Interviewer: An arginine, long and positively charged, stands on a strand of our target, a dehydratase from Rhodospirillales. The binder is a nanobody of 113 residues.

The target sequence is: MPNQTDIQFPADHPTAAGHFPGNPIIPGAVLLDTALTAIAAAEGSAPGPSLGPCHLRSAKFLHPVRPGDRMQVEWQATPAGGIAFTGSVAGRPVMTGALMAGPFMAGSVTP

The starting nanobody is: QVQLVESGGGLVQPGRSLRLSCAASGYTIRINHVAWYRQAPGKQRELVASIITEEFIEYADSVKGRFTISRDNGKNTVYLQMNSLKPEDTAVYYCNVEDIDYWGQGTQVTVSS

The predicted pose of the binder on its target:
Amino acid sequence: MPNQTDIQFPADHPTAAGHFPGNPIIPGAVLLDTALTAIAAAEGSAPGPSLGPCHLRSAKFLHPVRPGDRMQVEWQATPAGGIAFTGSVAGRPVMTGALMAGPFMAGSVTP
Amino acid sequence: QVQLVESGGGLVQPGRSLRLSCAASGYTIRINHVAWYRQAPGKQRELVASIITEEFIEYADSVKGRFTISRDNGKNTVYLQMNSLKPEDTAVYYCNVEDIDYWGQGTQVTVSS
């Protein structure tokens, strides 16, 4: 089963207030950052090692997300050791993407 | 483990139809970016069609109006309906889950009199 968590965007979200008065949206960069932060937090509290170094392979923003929306984030491990993830609001996909792990990063050393 | 299995290829006469299936196991492709590519002998692999949602579908110009991509989330499967087939459509057709860069083994489509 994929891992999942919910993210509640506040109705008065500060980054949305100045972009489109009367029709505010949550910027795609904020959606992504919030989702990846939540995934990292959930993975850090799970048994076993946390995620190692990784980088964004792709992100697609499929539908506007607005202040007050609740986004369900789902993710699952990929065969290459990364994470595929998706965000949905009321069952409708609003964001999808993937993180890559391993050989695409400059030689990282872990403690 | 993730597997993508293409099926539905074959030898058909020009003007006929085929339906390709890409069935996934070990990974749920419900909302992933899934694409069909094809490669004819001696040519570069080319995009044929892709789907993220029913609102975000792309087709190569050479197949637009003849081919339809769709998905059935209950079967974890993406389809390519190929109508009005032409000899130029002869190729190995590959399924790709773009989000994880995973490929099936391909299914041969041959359109010949």

What kind of evidence do we have?

Designer: Structures and outcomes alike are computed by a prediction model, with nothing measured in an assay. Residues are numbered sequentially along each chain, without an antibody scheme. Each mutant is built on the working design, the best so far, and compared with it.

Interviewer: The first mutant is Ile52Leu+Glu98Ile, in the nanobody's CDR2 and CDR3 loops. What do the old residues touch?

Designer: The model cannot place the starting nanobody reliably, so neither has known contacts. The mutant scores below the start. It reshapes a hydrophobic side chain and removes a charge, but its placement is also uncertain, leaving the loss unexplained.

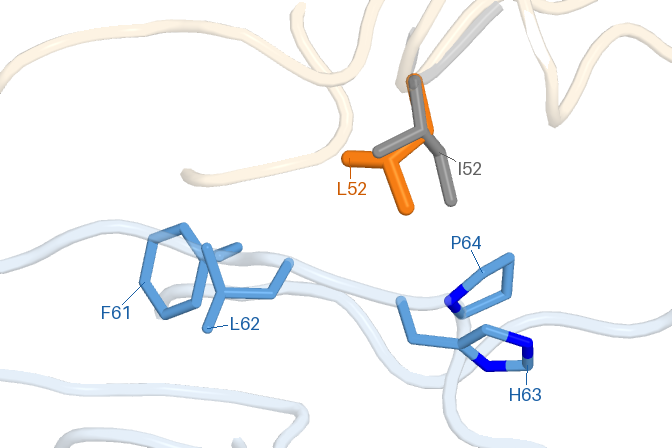
Ile52Leu near target Leu62 and His63, with the old binder laid onto the new pose, the old side chain gray, the new one orange and target residues blue. Only one of the repeated predictions is pictured each time, with dashes for its possible hydrogen bonds; some don't hold up in repeat predictions, and the text doesn't count them.

Interviewer: What about Ile100Thr+Tyr102His, both in CDR3?

Designer: Again the old contacts are unknown, and the result is a predicted loss. Both side chains become smaller and more polar, but no dependable interface emerges to show why that matters.

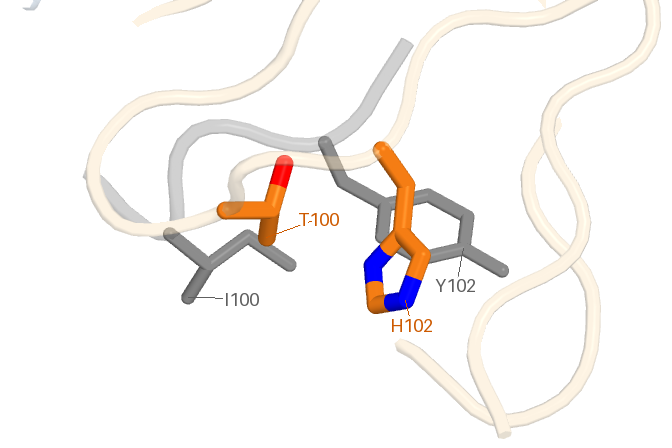
Ile100Thr+Tyr102His, with the old binder laid onto the new pose and no target residue close enough to draw.

Interviewer: And Glu98Gln+Asp101Glu, at two CDR3 acids with no known partners?

Designer: That pair is predicted to impair binding. One acid is neutralized and the other lengthened, and the nanobody still finds no settled position.

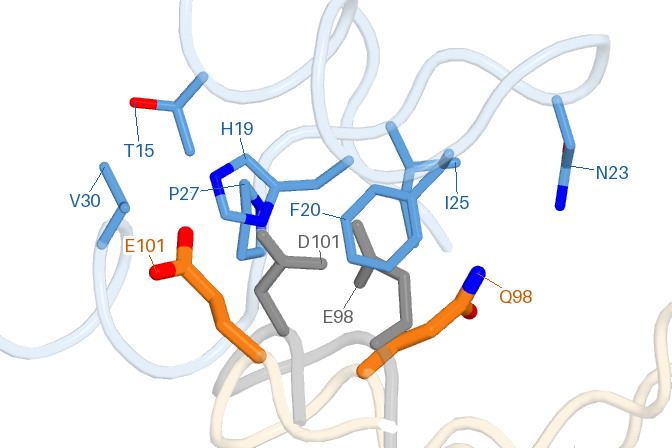
Glu98Gln+Asp101Glu near target His19, Phe20 and Ile25, with the old binder laid onto the new pose.

Interviewer: Suppose the longer acid comes with a different neighbor, in Ile100Gln+Asp101Glu?

Designer: The old residues have no assignable contacts, and this mutant is also expected to be a weaker binder. Asp101Glu has now appeared in two losses, but never alone or in a trustworthy complex, so I cannot blame it.

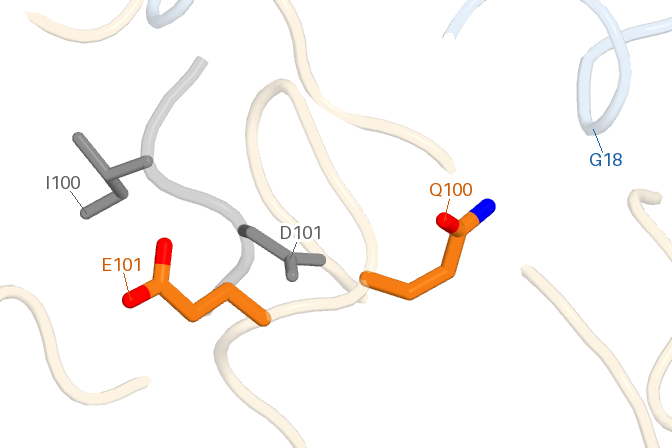
Ile100Gln+Asp101Glu near target Gly18, with the old binder laid onto the new pose.

Interviewer: How does Ile31Leu+Tyr102Asp fare, pairing CDR1 with CDR3?

Designer: Neither old residue has a known partner. The mutant scores about level with the start, and its placement stays unresolved. We keep the starting sequence.

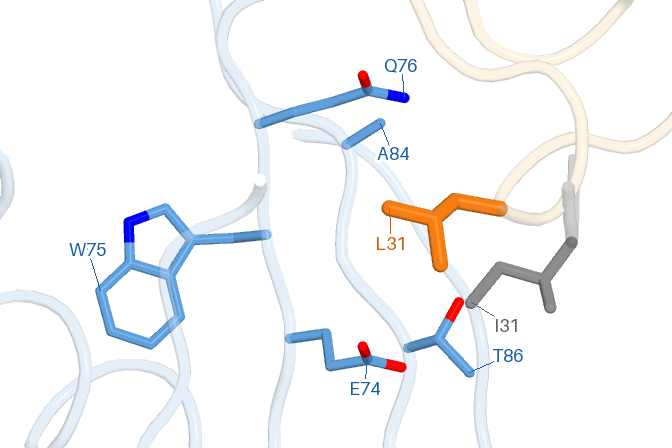
Ile31Leu near target Glu74, Trp75 and Gln76, with the old binder laid onto the new pose.

Interviewer: Next is Asp99Tyr+Ile100Val, side by side in CDR3.

Designer: Their old contacts are likewise unknown. This is a predicted gain, and the model now places the nanobody with confidence. Tyr99 lies against the target's Arg57, Gly97 and Ala98 and hydrogen bonds to its Ser58, while Val100 meets the target's Pro79. Glycine and alanine leave a low patch on a strand, which a broad ring can plausibly cover better than a short acid. The replacements share the credit, and both enter the working design.

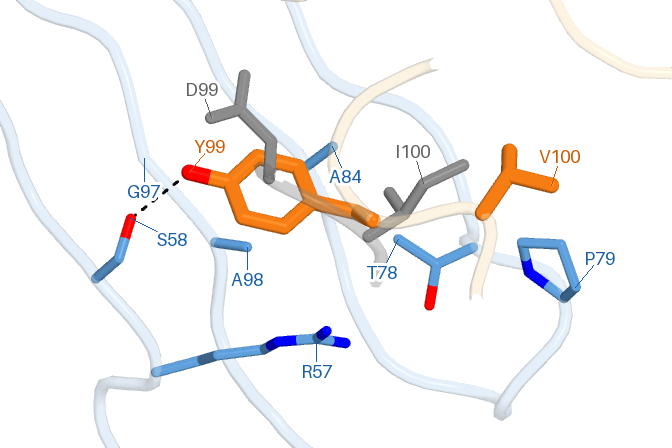
Asp99Tyr+Ile100Val with target Arg57, Ser58, Pro79, Gly97 and Ala98.

Interviewer: What happens in CDR2 with Ile52Leu+Thr53Ser?

Designer: Ile52 rests on the target's Leu62, and Thr53 on its Pro93. The mutant is more likely to bind, by the model, so both replacements stay. Leu52, Ser53 and the binder's Phe56 all gather around Pro93, and Tyr99 adds packing against the target's Ser58. Removing the branches next to the backbone may let CDR2 fit around the proline ring. Ile52Leu was part of an earlier loss, so its value may depend on context.

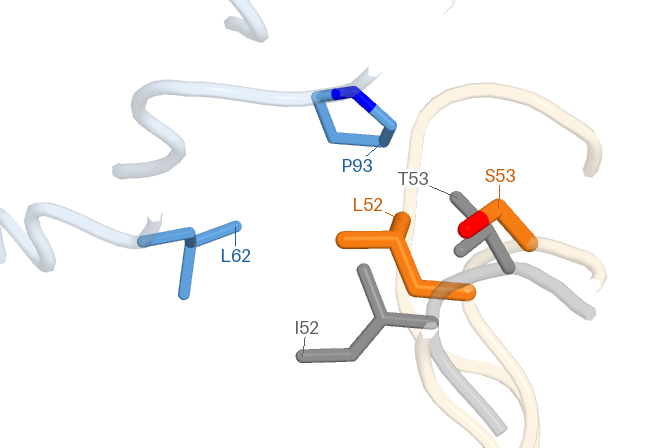
Ile52Leu+Thr53Ser with target Leu62 and Pro93.

Interviewer: Then Tyr27Asn+Tyr102Leu replaces two aromatic rings. What are they doing?

Designer: Tyr27, in CDR1, leans on the target's Gln76, while Tyr102 has no consistent partner. The mutant scores far below the working design, and the model can no longer place it reliably. Losing the ring against Gln76 is a plausible cause, though Tyr102 might support the nanobody's own structure.

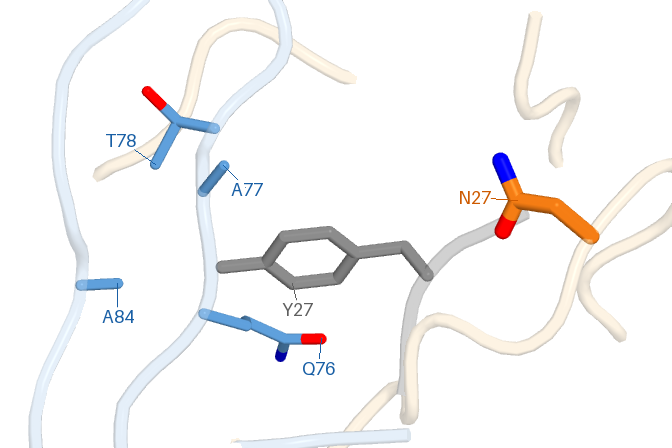
Tyr27Asn near target Gln76 and Thr78, with the mutant laid onto the earlier design's pose.

Interviewer: And Leu52Phe+Tyr99His, which puts a new ring at each position?

Designer: Leu52 touches the target's Pro93. Tyr99 covers its Arg57, Ser58, Ala84, Gly97 and Ala98, with the hydrogen bond to Ser58. The result is a large predicted loss, with no dependable placement. Histidine is smaller and more polar than tyrosine and may not span that patch, while phenylalanine could crowd the proline.

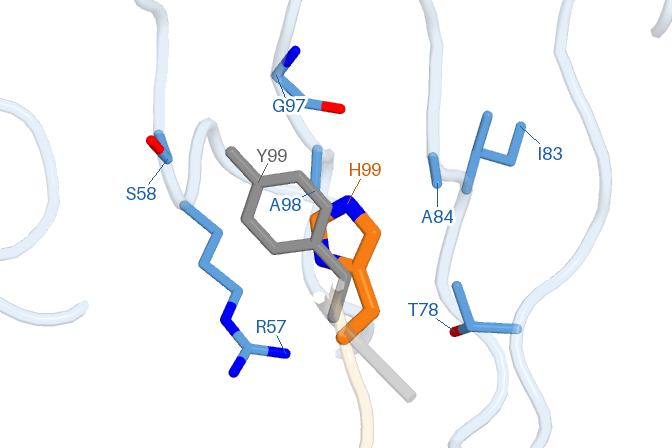
Tyr99His near target Arg57, Ser58 and Gly97, with the mutant laid onto the earlier design's pose.

Interviewer: What does Asn32Ala do on its own?

Designer: Asn32, in CDR1, only grazes the target's Gln76 and Ala84. Replacing it is predicted to improve binding greatly, and Ala32 joins the working design. The alanine makes no lasting contact itself. Leu52 gains the target's Thr96, and Ile31 lets go of its Trp75. This replacement earns the credit alone, but the reason is an inference: an amide at the interface may give up water without finding a hydrogen bond, or it may hinder the loop's fit.

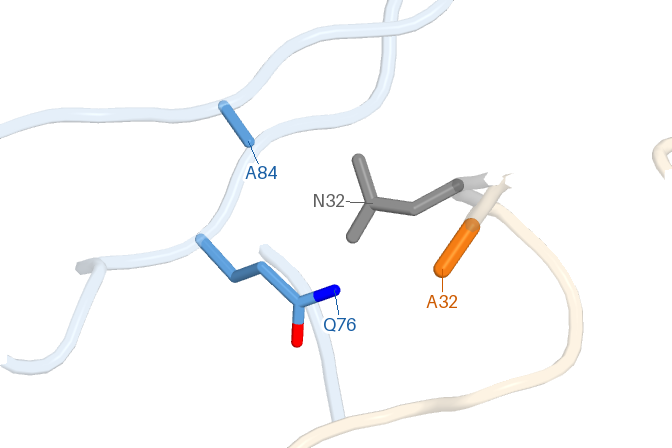
Asn32Ala with target Gln76 and Ala84.

Interviewer: Now Thr28Tyr+Phe56Asp adds a ring to CDR1 and takes one from CDR2.

Designer: Thr28 touches the target's Pro2 and makes a backbone hydrogen bond to its Gln76, and Phe56 sits against the target's Leu62. The mutant is expected to be a much weaker binder. Tyr28 keeps those contacts and adds others, including a hydrogen bond to the backbone of the target's Met1, while Asp56 only brushes Leu62. Farther off, Tyr99 loses the target's Arg57 and Ala98 and its hydrogen bond to Ser58. That disturbance may be the cost, though I cannot assign it to either replacement.

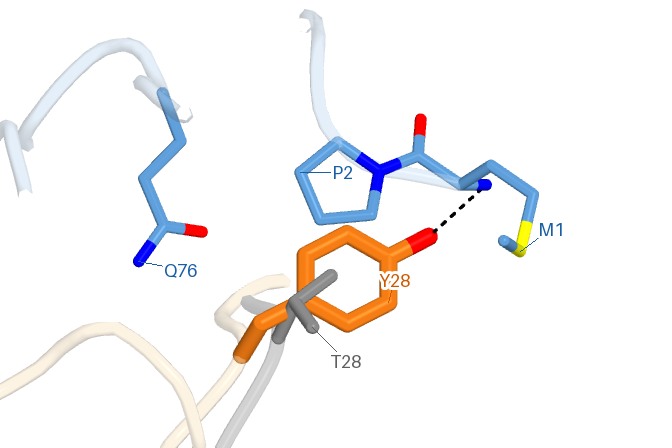
Thr28Tyr with target Met1, Pro2 and Gln76.

Interviewer: What if the pairing is Thr28Tyr+Glu55Tyr?

Designer: Thr28 starts with the same contacts, and Glu55, in CDR2, just reaches the target's Arg92. Predicted binding is essentially unchanged, so the working design stands. Tyr28 again reaches the target's Met1, and Tyr55 lies along its Arg92 and Pro93. More contact brings no net benefit here, perhaps because it costs an acid near an arginine.

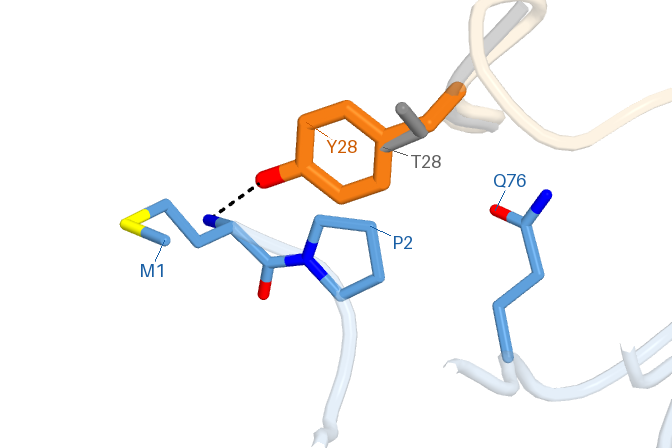
Thr28Tyr with target Met1, Pro2 and Gln76.

Interviewer: How about Ser53Thr+Tyr99Asp, which restores two starting residues?

Designer: Ser53 touches the target's Pro93, and Tyr99 spans its Arg57, Ser58, Gly97 and Ala98. The pair is predicted to impair binding severely. Thr53 still meets Pro93. Asp99 makes a backbone hydrogen bond with Arg57 and touches the target's Ala84, but leaves the rest uncovered. The binder also loses Glu98's salt bridge to Lys60 and Ile31's backbone hydrogen bond to Thr86. That suggests the ring helps hold other contacts in place.

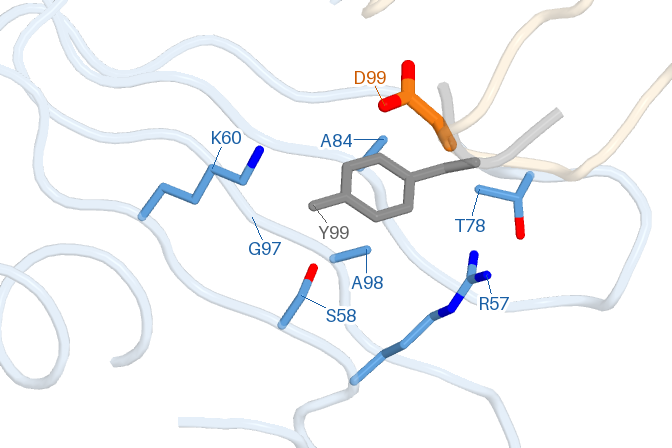
Tyr99Asp with target Arg57, Ser58, Lys60 and Ala84.

Interviewer: And with a longer acid there, in Phe56Asn+Tyr99Glu?

Designer: Phe56 is against the target's Leu62, and Tyr99 is on its usual patch. The mutant is far less likely to bind, by the model, and has no reliable position. Two aromatic contacts go at once, but it seems a nearby arginine is not enough to make an acid suit position 99.

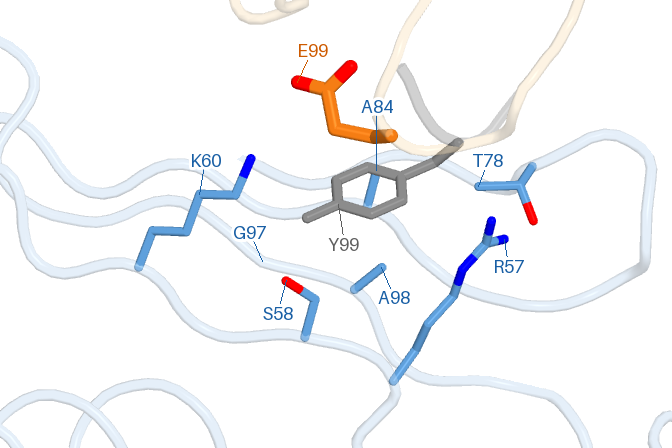
Tyr99Glu near target Arg57, Ser58 and Lys60, with the mutant laid onto the earlier design's pose.

Interviewer: Thr28Ser+Asp101Glu removes a methyl group and lengthens an acid. What follows?

Designer: Thr28 contacts the target's Pro2 and Gln76, and Asp101 forms a salt bridge with its Arg57. This scores below the working design. Ser28 keeps the backbone bond to Gln76 but loses Pro2. Glu101 keeps the salt bridge, while Tyr99 loses its packing on the target's Ser58. The methyl may supply useful packing, or the longer acid may nudge CDR3.

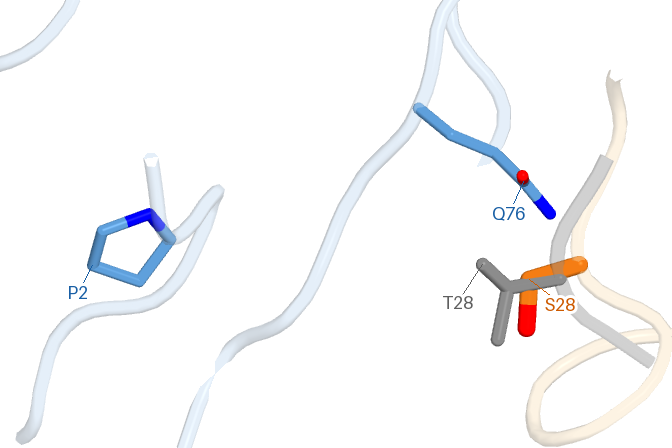
Thr28Ser with target Pro2 and Gln76.

Interviewer: What about two neutral polar residues, Ile31Thr+Tyr99Gln?

Designer: Ile31 nestles against the target's Pro2, Glu74 and Gln76, with a backbone hydrogen bond to its Thr86, and Tyr99 is as before. The predicted loss is large. Thr31 retains only Glu74 and the backbone bond. Gln99 touches the target's Gly97 and hydrogen bonds to its Thr96, with backbone bonds to Arg57 and Ser58. Yet the binder's Thr28 loses Pro2, Val100 loses Pro79, and Glu98 loses Lys60. New hydrogen bonds apparently do not make up for the missing bulk.

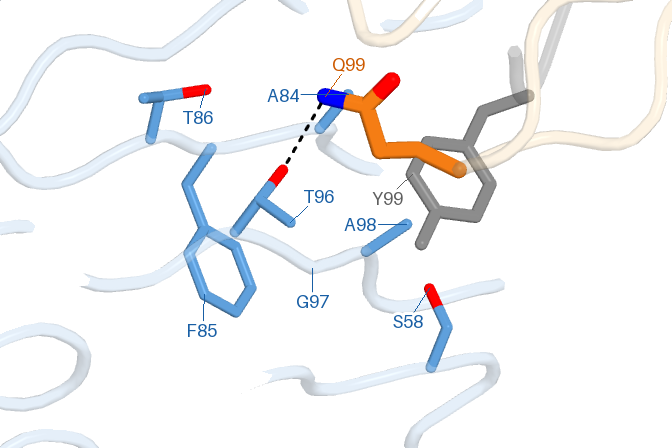
Tyr99Gln with target Ser58, Thr96 and Gly97.

Interviewer: Where does Thr28Tyr+Ser53Glu land?

Designer: Thr28 has the target's Pro2 and Gln76, and Ser53 its Pro93. The mutant is expected to be a weaker binder. Tyr28 makes the same contacts as in the pairing that scored level. Glu53 still touches Pro93 but brings its negative charge close to the target's Glu74, so repulsion is the likelier explanation.

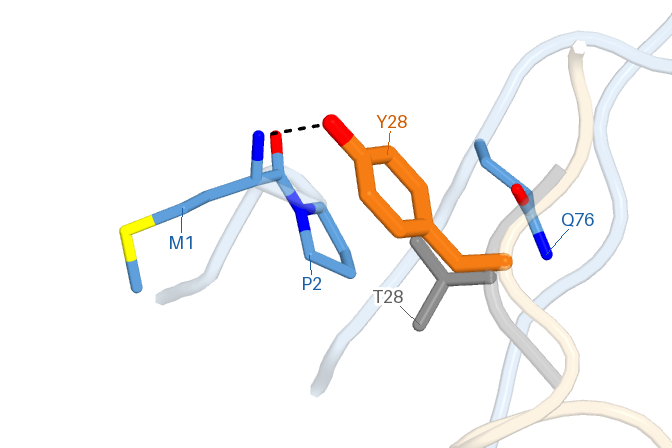
Thr28Tyr with target Met1, Pro2 and Gln76.

Interviewer: And His33Thr+Phe56Asp?

Designer: His33, in CDR1, has no regular target partner, and Phe56 rests on the target's Leu62. This is a predicted gain, and both replacements are carried forward. Thr33 makes no consistent contact either, but Asp56 now hydrogen bonds to the target's His63. The same aspartate lacked that bond in the large loss with Thr28Tyr. Perhaps a smaller residue at 33 lets CDR2 settle differently, but neither replacement is isolated.

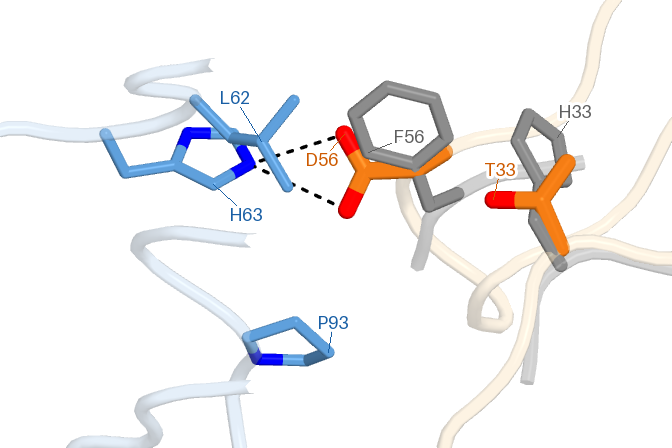
His33Thr+Phe56Asp with target Leu62, His63 and Pro93.

Interviewer: What comes of Ile31Thr+Tyr99Thr?

Designer: Ile31 touches the target's Pro2 and Glu74 and keeps its backbone bond to Thr86. Tyr99 covers the target's Arg57, Ser58, Ala84, Gly97 and Ala98. The mutant scores far below the working design, and its placement becomes unreliable. Threonine probably offers too little surface, although the two effects cannot be separated.

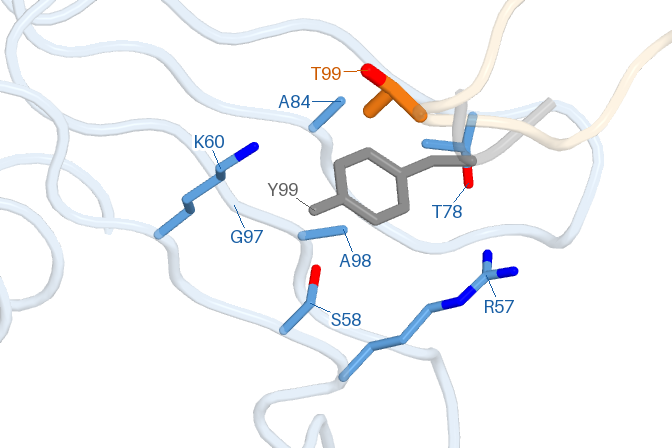
Tyr99Thr with target Arg57, Ser58, Gly97 and Ala98.

Interviewer: Which design is best overall?

Designer: The one carrying Asn32Ala+His33Thr+Ile52Leu+Thr53Ser+Phe56Asp+Asp99Tyr+Ile100Val. It scores far above the start, and the model is confident of its interface.

Its sequence is: QVQLVESGGGLVQPGRSLRLSCAASGYTIRIATVAWYRQAPGKQRELVASILSEEDIEYADSVKGRFTISRDNGKNTVYLQMNSLKPEDTAVYYCNVEYVDYWGQGTQVTVSS

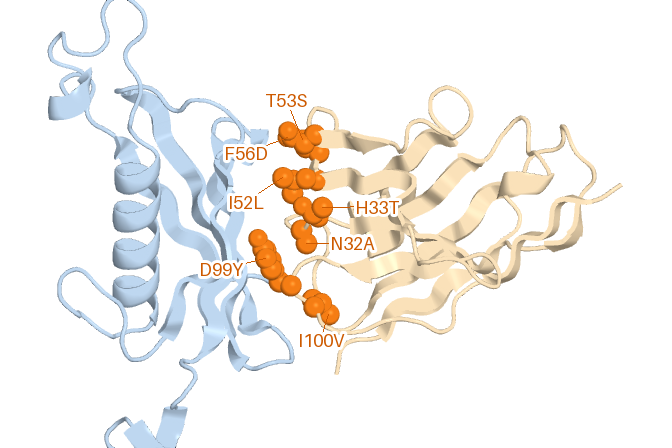
The whole final complex, with the target pale blue, the binder pale orange and side chains that differ from the start as orange spheres.

Interviewer: So what does this target want from a binder?

Designer: Above all, the predictions favor tyrosine at binder position 99, covering the target's Ala84, Gly97 and Ala98 beside Arg57 and hydrogen bonding to Ser58. Every mutant that removes it suffers a large predicted loss, though each carries another replacement too. Around it, the binder's acids Glu98 and Asp101 pair with the target's Lys60 and Arg57, and its Val100 and framework Val2 meet the target's Pro79.

In CDR1, the favored design keeps Tyr27, Thr28 and Ile31 for packing around the target's Pro2, Glu74 and Gln76, with Arg30 forming a salt bridge to Glu74. Small Ala32 is the clearest single predicted gain. In CDR2, Leu52 and small, uncharged Ser53 fit against the target's Pro93, and Glu55 pairs with its Arg92. Asp56 bonds to the target's His63, but is favored only in the company of Thr33.

The predictions argue against smaller polar or acidic residues at 99, asparagine at 32, and an acid at 53 near the target's Glu74. They also give no reason to enlarge position 28 merely for the extra contacts.